The target is an HTH marR-type domain-containing protein from Bacteroidaceae, possibly a single domain of it: MKTICMMRDLYKALAEFEAQFEKEYDLSLNEAMILCALQEAKEEMTSTALSARTGMAASHTSKVIRAVEEKELIKRALGKTDKRQMYFSLTPKGKERLKELNLEKVEVPERLKGVISE

The starting design is an 87-residue minibinder: GAEEAEGGVTILELMMRNPKEYPRYSFLFKLLLIRGLRILLLAFIAIEDDDEDDDDEAVARNRPSLRALPRSTKRRLRRVFRAIFSS

Predicted structure:
């Protein structure tokens, strides 16, 4: 079995996962990506760095940053080294929200379990 | 659109080439993979439909400008897809 049917089934499963994720956690997948990128960086990041890290276009990255900022999950500050750039970091609320996201409790589509796990 | 498809292919390529920067056990890697694969699959389905007369209304409604992808991007997309699923 191969090709187009398998790809369509997987596409539907991924779309359903994303919808269930957003309903359960009240975060889009893109919003979660921004939070996770900041957590892994262990330092503040510019919008440009977040765009590069997540693969989202610059305009889309700005919209997602605004959404998580409205939810008080990240904060902005002028950089200490380059005070002309705006840097973003997790708030305490953002860090707590990430603890609530447990990937082991989020059902991953069966066809991806071999790809995601070692 | 086309910008999202190129971004999705690019990030998936970076993830596979830089395992130290994108460790497979991380939450970020799993989220990027899920999103990148959705983009990749949509683009790949749209490309394969160009060679067949498939009038699936749901697929047609969800493939706006992916047919305009540069040839180099289509080649990168096929390479990424093979790397992920040929094991």
């Amino acid at each position: 079995m191969k090709t187009i049917c398998m790809m369509r089934d997987l596409y539907k499963a991924l779309a359903e996962f994303e919808a269930q994720f957003e309903k359960e956690y009240d975060l889009s997948l893109n919003e979660a990506m921004i939070l996770c990128a900041l957590q892994e960086a262990k330092e503040e990041m510019t919008s440009t760095a977040l765009s590069a890290r997540t693969g989202m276009a610059a305009s889309h990255t700005s919209k997602v940053i605004r959404a998580v900022e409205e939810k008080e999950l990240i904060k902005r500050a002028l950089g200490k080294t380059d005070k002309r750039q705006m840097y973003f970091s997790l708030t305490p609320k953002g860090k707590e929200r990430l603890k609530e996201l447990n990937l082991e409790k989020v059902e991953v589509p069966e066809r991806l379990k071999g790809v995601i796990s070692e | 659109g086309a910008e999202e498809a190129e971004g999705g292919v690019t990030i998936l390529e970076l993830m596979m080439r830089n395992p130290k920067e994108y460790p497979r056990y991380s939450f970020l890697f799993k989220l990027l993979l899920i999103r990148g694969l959705r983009i990749l699959l949509l683009a790949f389905i749209a490309i394969e439909d160009d060679d067949e007369d498939d009038d699936d209304e749901a697929v047609a409604r969800n493939r706006p400008s992916l047919r305009a992808l540069p040839r180099s991007t289509k080649r990168r997309l096929r390479r990424v897809f093979r790397a992920i699923f040929s094991s």

The site is mostly helical. The binder's second helix lies along a nonpolar surface that includes target Met7, Leu10, Tyr11, Leu14, Leu29 and Met33, while target Glu18, Asn30, Glu40 and Arg53 provide polar partners. All structures and binding outcomes here are computed, not measured in the lab. Each trial alters the template, meaning the best design so far, beginning with the starting sequence.

## Trial 1: E48W

If E48W is made, would you expect a stronger or weaker binder?

Result: Neither; predicted binding is comparable. In the binder's second helix, Glu48 only grazes target Ile4. Tryptophan rests against that residue, but the added contact brings no clear benefit, and the template stays.

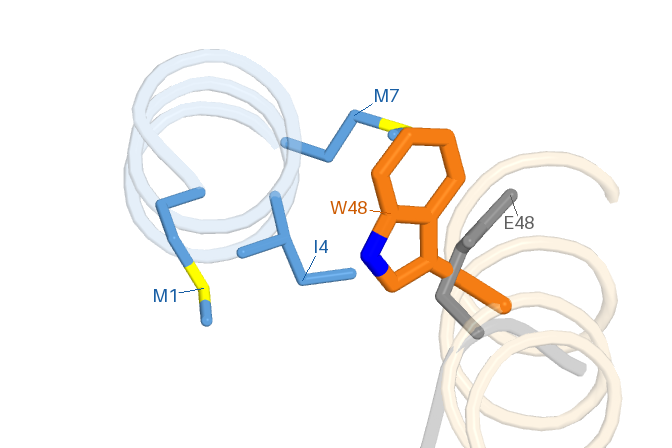
E48W near target Met1, Ile4 and Met7, with the old side chain gray, the new one orange and target residues blue. Throughout, dashed lines are the polar contacts of just the one model drawn; the text counts only contacts that most of the models share.

## Trial 2: F85M

Which is predicted to bind more tightly, the F85M variant or the template?

Result: Neither; they look equivalent. Phe85, in the binder's fourth helix, lies against target Leu10, whereas methionine just brushes Leu10 and Arg111. The aromatic ring seems dispensable, though the template retains it.

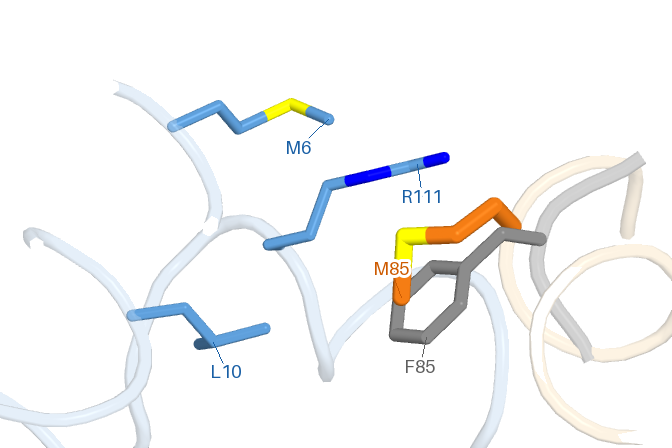
F85M beside target Met6, Leu10 and Arg111.

## Trial 3: F81P

What is your call on F81P: keep, cut or indifferent?

Result: Cut; predicted binding worsens sharply. Binder Phe81 sits against target Met7, and the variant cannot be placed reliably. Proline removes the ring and lacks a backbone amide hydrogen, so it may also disrupt the fourth helix.

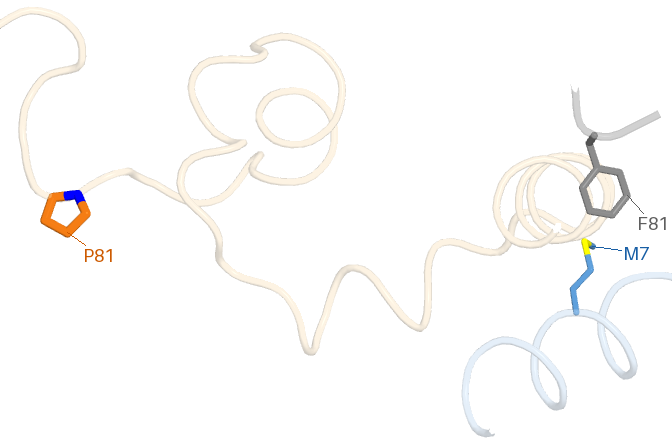
F81P overlaid on the template's pose, near target Met7.

## Trial 4: R38K

Is the R38K variant predicted to bind more strongly than the template?

Result: No, about equally, so Arg38 stays. From the binder's second helix, arginine contacts target Leu14 and Ala15 and forms a salt bridge with Glu18. Lysine preserves the bridge while lying against target Tyr11 and Leu14, which probably makes it an adequate substitute.

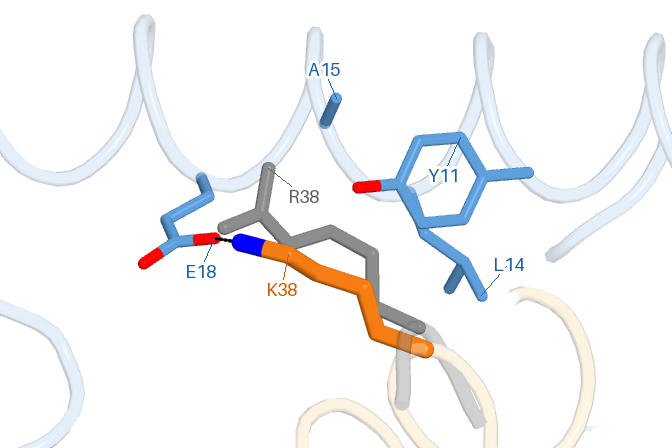
R38K among target Tyr11, Leu14, Ala15 and Glu18.

## Trial 5: L32V

Would you expect L32V to strengthen or weaken binding?

Result: The prediction is weaker, and the change is dropped. Leu32, in the binder's second helix, spans target Met33 and Thr54, but valine reaches only Met33. Binder Phe27 also loses target Cys36. The shorter side chain appears to underfill this spot.

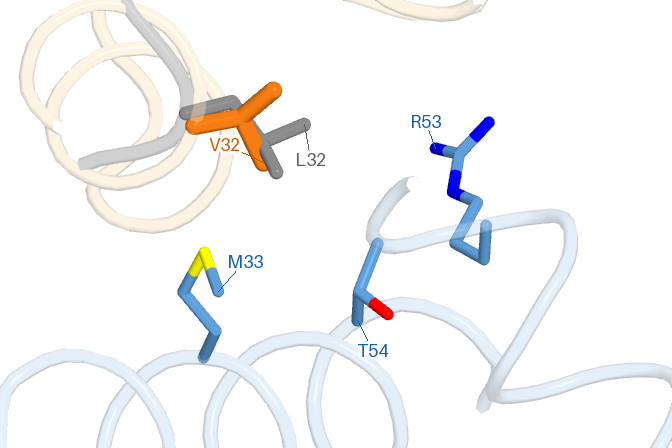
L32V beside target Met33, Arg53 and Thr54.

## Trial 6: R35F/R38W/L41Y

Compare R35F/R38W/L41Y with the template: which should bind more tightly?

Result: The template, by a wide predicted margin. Along its second helix, Arg35 hydrogen-bonds to target Asn30, Arg38 pairs with target Glu18, and Leu41 nestles among target Met7, Leu10 and Tyr11. The variant has no dependable placement. Bulky rings may sacrifice polar pairing and crowd the interface, but no single change can be blamed.

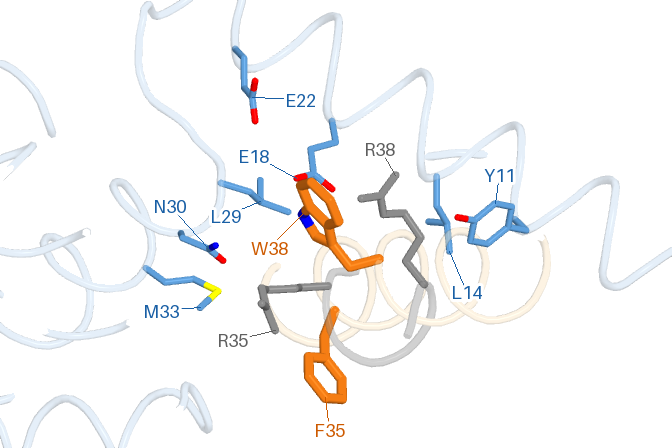
R35F and R38W overlaid on the template's pose, near target Leu14, Glu18, Asn30 and Met33.

## Trial 7: D54Q

Should D54Q be kept or cut, or does it make no difference?

Result: Indifferent; predicted binding is flat, and the template stands. Neither aspartate nor glutamine makes lasting contact with the target from this binder loop, so losing the charge seems to matter little.

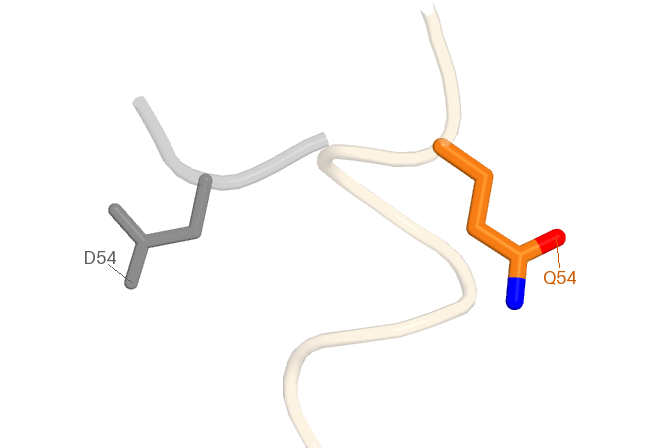
D54Q with the old binder overlaid on the new pose and no target residue close enough to draw.

## Trial 8: D56Y

Does D56Y give a stronger binder than the template?

Result: No, the two are predicted to be equivalent. Tyrosine, like the loop aspartate it replaces, finds no consistent target partner. Binder Ile34 loses contact with target Leu14 at no evident cost. The change is not adopted.

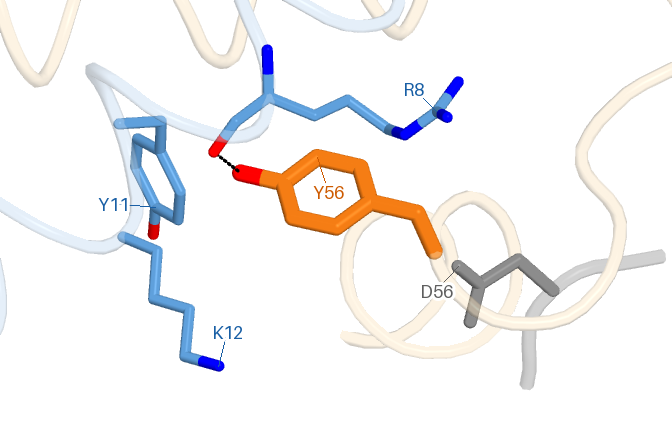
D56Y near target Arg8, Tyr11 and Lys12, with the old binder overlaid on the new pose.

## Trial 9: I11D/L33V/E48F

With I11D/L33V/E48F, would you call the binder stronger or weaker?

Result: Far weaker in the prediction, so the set is discarded. In the template, first-helix Ile11 covers target Thr54 and Gly55, while second-helix Leu33 meets target Val115 and Ile116 and Glu48 grazes target Ile4. How the variant docks is uncertain. Putting charge into one nonpolar contact and shortening another could both hurt, but the effects are not separated.

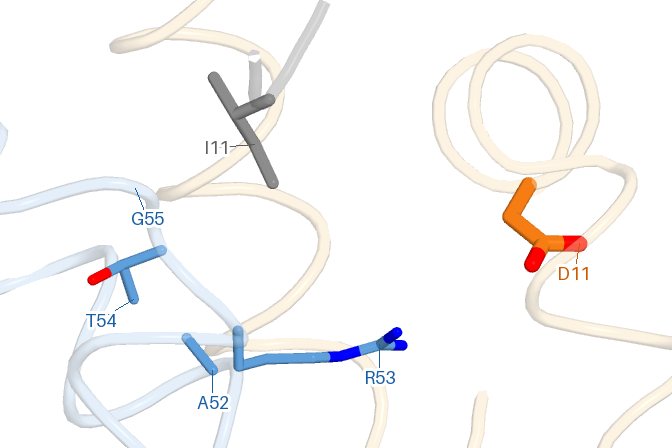
I11D overlaid on the template's pose, near target Ala52, Arg53, Thr54 and Gly55.

## Trial 10: V59I

Which should hold the target more tightly, the V59I variant or the template?

Result: The variant, by a large predicted margin, and it becomes the template. Val59, in the binder's third helix, has no stable target contact, whereas isoleucine reaches target Tyr11. Its extra carbon plausibly lets this helix settle against the aromatic ring. Binder Asp49 also gains contact with target Ile4. The improvement comes even though binder Arg63 approaches the like-charged target Arg8 and binder Tyr22 loses a hydrogen bond to target Arg53.

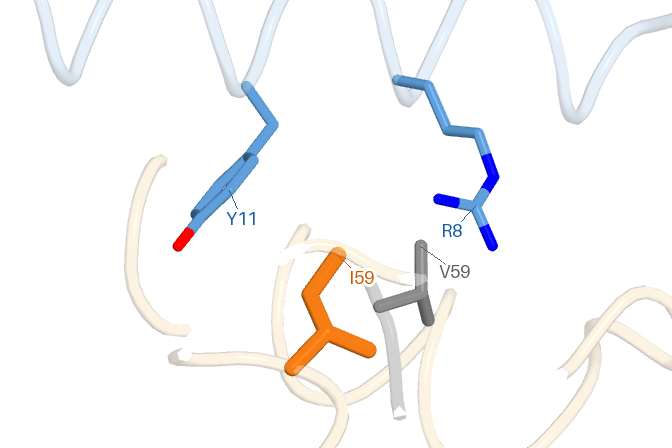
V59I near target Arg8 and Tyr11, with the old binder overlaid on the new pose.

## Trial 11: F85P

Keep, cut or indifferent: where does F85P fall?

Result: Cut; modelled binding is much worse. Binder Phe85 contacts target Leu10, while proline merely skims target Val115. Since methionine is tolerated here with little contact, distortion of the fourth helix is a likelier cause than the missing ring.

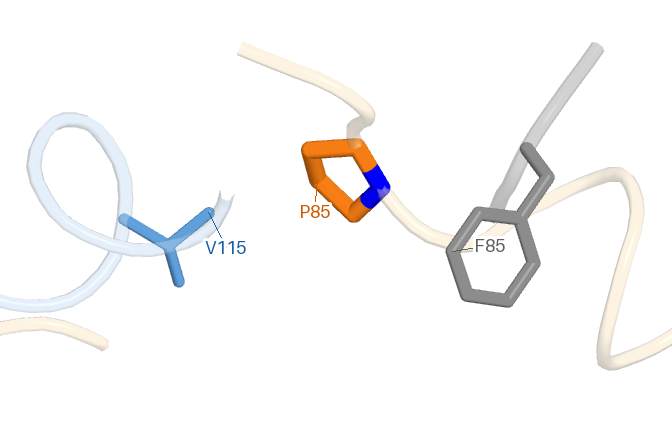
F85P near target Val115, with the old binder overlaid on the new pose.

## Trial 12: A58E

Is the A58E variant expected to be a stronger binder than the template?

Result: Yes, it is predicted to be stronger and is carried forward. Ala58, in the binder's third helix, hardly reaches target Tyr11. The longer glutamate hydrogen-bonds to it, which may complement the nonpolar contact from neighbouring Ile59. Binder Phe44 meanwhile shifts from target Met7 to Ile4.

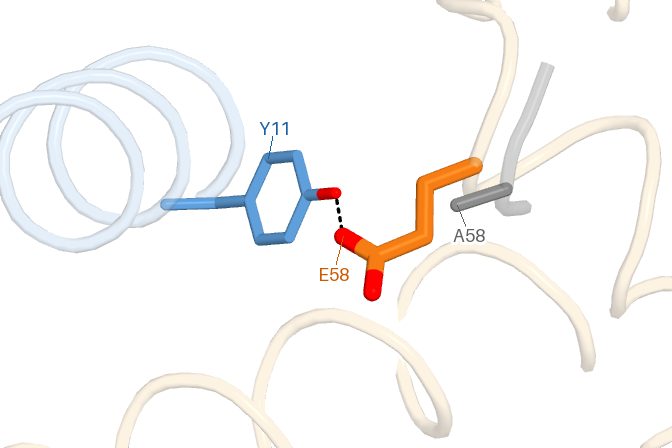
A58E beside target Tyr11.

## Trial 13: S26E/F27Y/L31F

If S26E/F27Y/L31F is made, do you expect stronger or weaker binding?

Result: Much weaker predicted binding, so the template stays. Binder Ser26, in a loop, hydrogen-bonds to target Glu40. In the helix that follows, Phe27 and Leu31 share a nonpolar patch around target Cys36 and Leu103. The variant yields no trustworthy arrangement. Glutamate could repel Glu40 and the larger side chains could overfill the patch, though their individual roles are unknown.

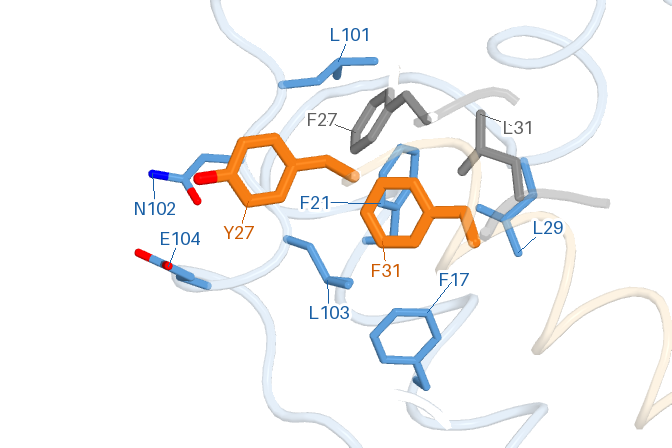
L31F and F27Y near target Phe17, Phe21, Leu29, Leu101 and Leu103.

## Trial 14: G8A/Y25S/F44M

Set G8A/Y25S/F44M against the template: which should bind more tightly?

Result: The variant is predicted to, and it becomes the template. In the binder's second helix, Met44 lies against target Met7, where Phe44 contacts target Ile4. Binder position 8 still only grazes target Gly55, and loop position 25 remains without a regular partner. Elsewhere, binder Ile45 and Asp56 gain contacts with target Tyr11, the latter a hydrogen bond. Flexible methionine may fit better, but the credit belongs to the whole set.

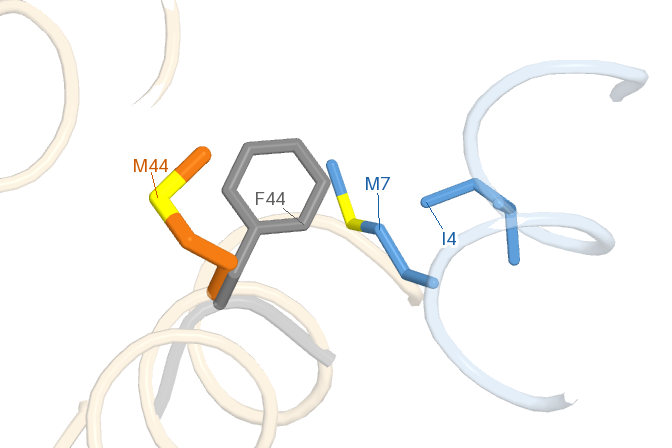
F44M beside target Ile4 and Met7.

## Trial 15: L31Y/D56V/E58V

What is your call on L31Y/D56V/E58V: keep, cut or indifferent?

Result: Cut; computed binding worsens. Binder Asp56 and Glu58 both hydrogen-bond to target Tyr11, which valine side chains cannot do. Val56 moves onto target Ile4, and Val58 has no lasting partner. Binder Tyr31 keeps leucine's contacts, but nearby Phe27 loses target Leu101 and Leu103. Lost hydrogen bonds, disturbed packing or both may be responsible.

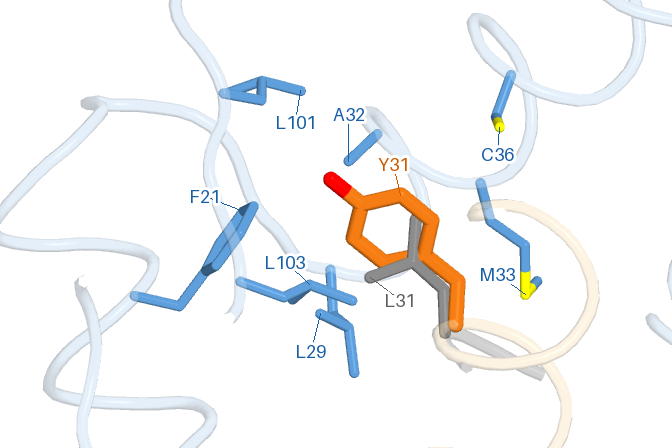
L31Y among target Phe21, Leu29, Ala32, Met33, Cys36 and Leu103.

## Trial 16: R38H

Would the R38H variant bind more strongly than the template?

Result: No, predicted binding is equivalent, and arginine remains. Histidine keeps the same target neighbours and replaces the salt bridge to Glu18 with a hydrogen bond. Binder Arg35 now bridges to Glu18, perhaps compensating. The bond between binder Glu58 and target Tyr11 disappears, suggesting it is not essential in this setting.

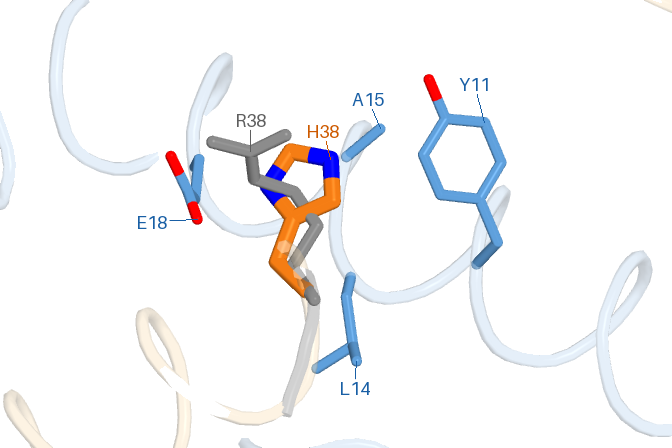
R38H among target Tyr11, Leu14, Ala15 and Glu18.

## Trial 17: R24N

Would R24N make for a stronger or weaker binder?

Result: Neither; the prediction is comparable, and the template is unchanged. Arg24, in a binder loop, rests on target Glu118 and hydrogen-bonds to its backbone, while asparagine only brushes target Ser117. This contact with the target's tail appears to contribute little.

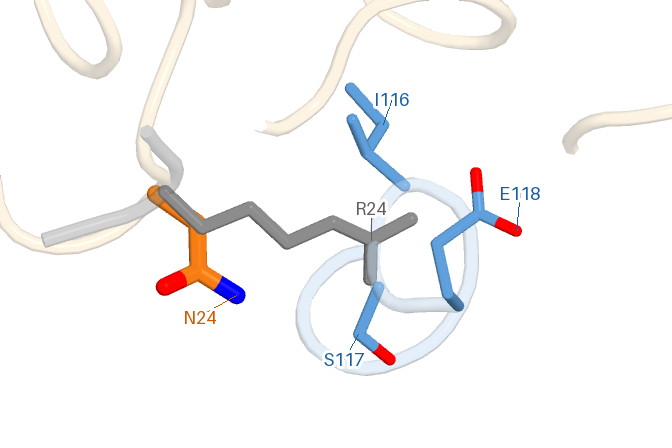
R24N near target Ile116, Ser117 and Glu118.

## What the target wants

The best design overall carries G8A/Y25S/F44M/A58E/V59I and is predicted to bind far better than the start: GAEEAEGAVTILELMMRNPKEYPRSSFLFKLLLIRGLRILLLAMIAIEDDDEDDDDEEIARNRPSLRALPRSTKRRLRRVFRAIFSS

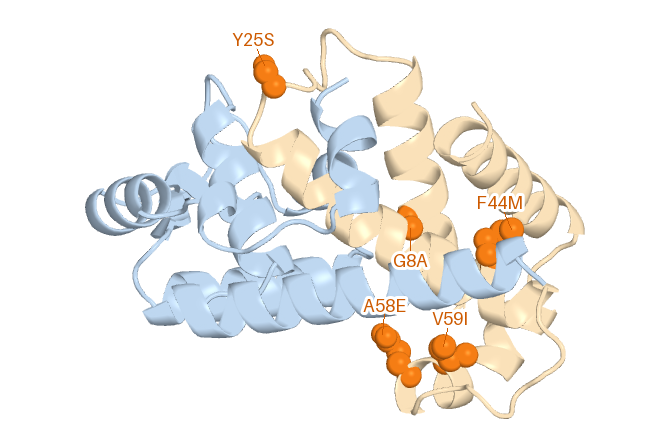
The final complex, with the target pale blue, the binder pale orange and side chains that differ from the start as orange spheres.

The predictions favor a largely nonpolar second helix as the core of the interface. Binder Phe27, Leu28, Leu31 and Leu32 cover the region around target Met33 and Cys36, with leucine preferred to valine at position 32. Farther along, binder Leu41, Met44 and Ile45 gather around target Met7. Binder Ile11, Phe81 and Phe85 add nonpolar support from other helices.

Target Tyr11 gains contacts in every predicted improvement. The favored binder offers it isoleucine at position 59 and hydrogen-bond acceptors at 56 and 58, while an acidic binder loop meets nearby target Arg8. Binder position 38 accepts arginine, lysine or histidine, each able to pair with target Glu18, and binder Ser26 and Arg35 supply hydrogen bonds to target Glu40 and Asn30.

The predictions argue against proline in the fourth helix, and against combinations that add bulky rings to the core while removing polar partners, or that shorten and charge its nonpolar contacts. They are largely indifferent to the single changes tried at binder positions 24, 48, 54 and 56.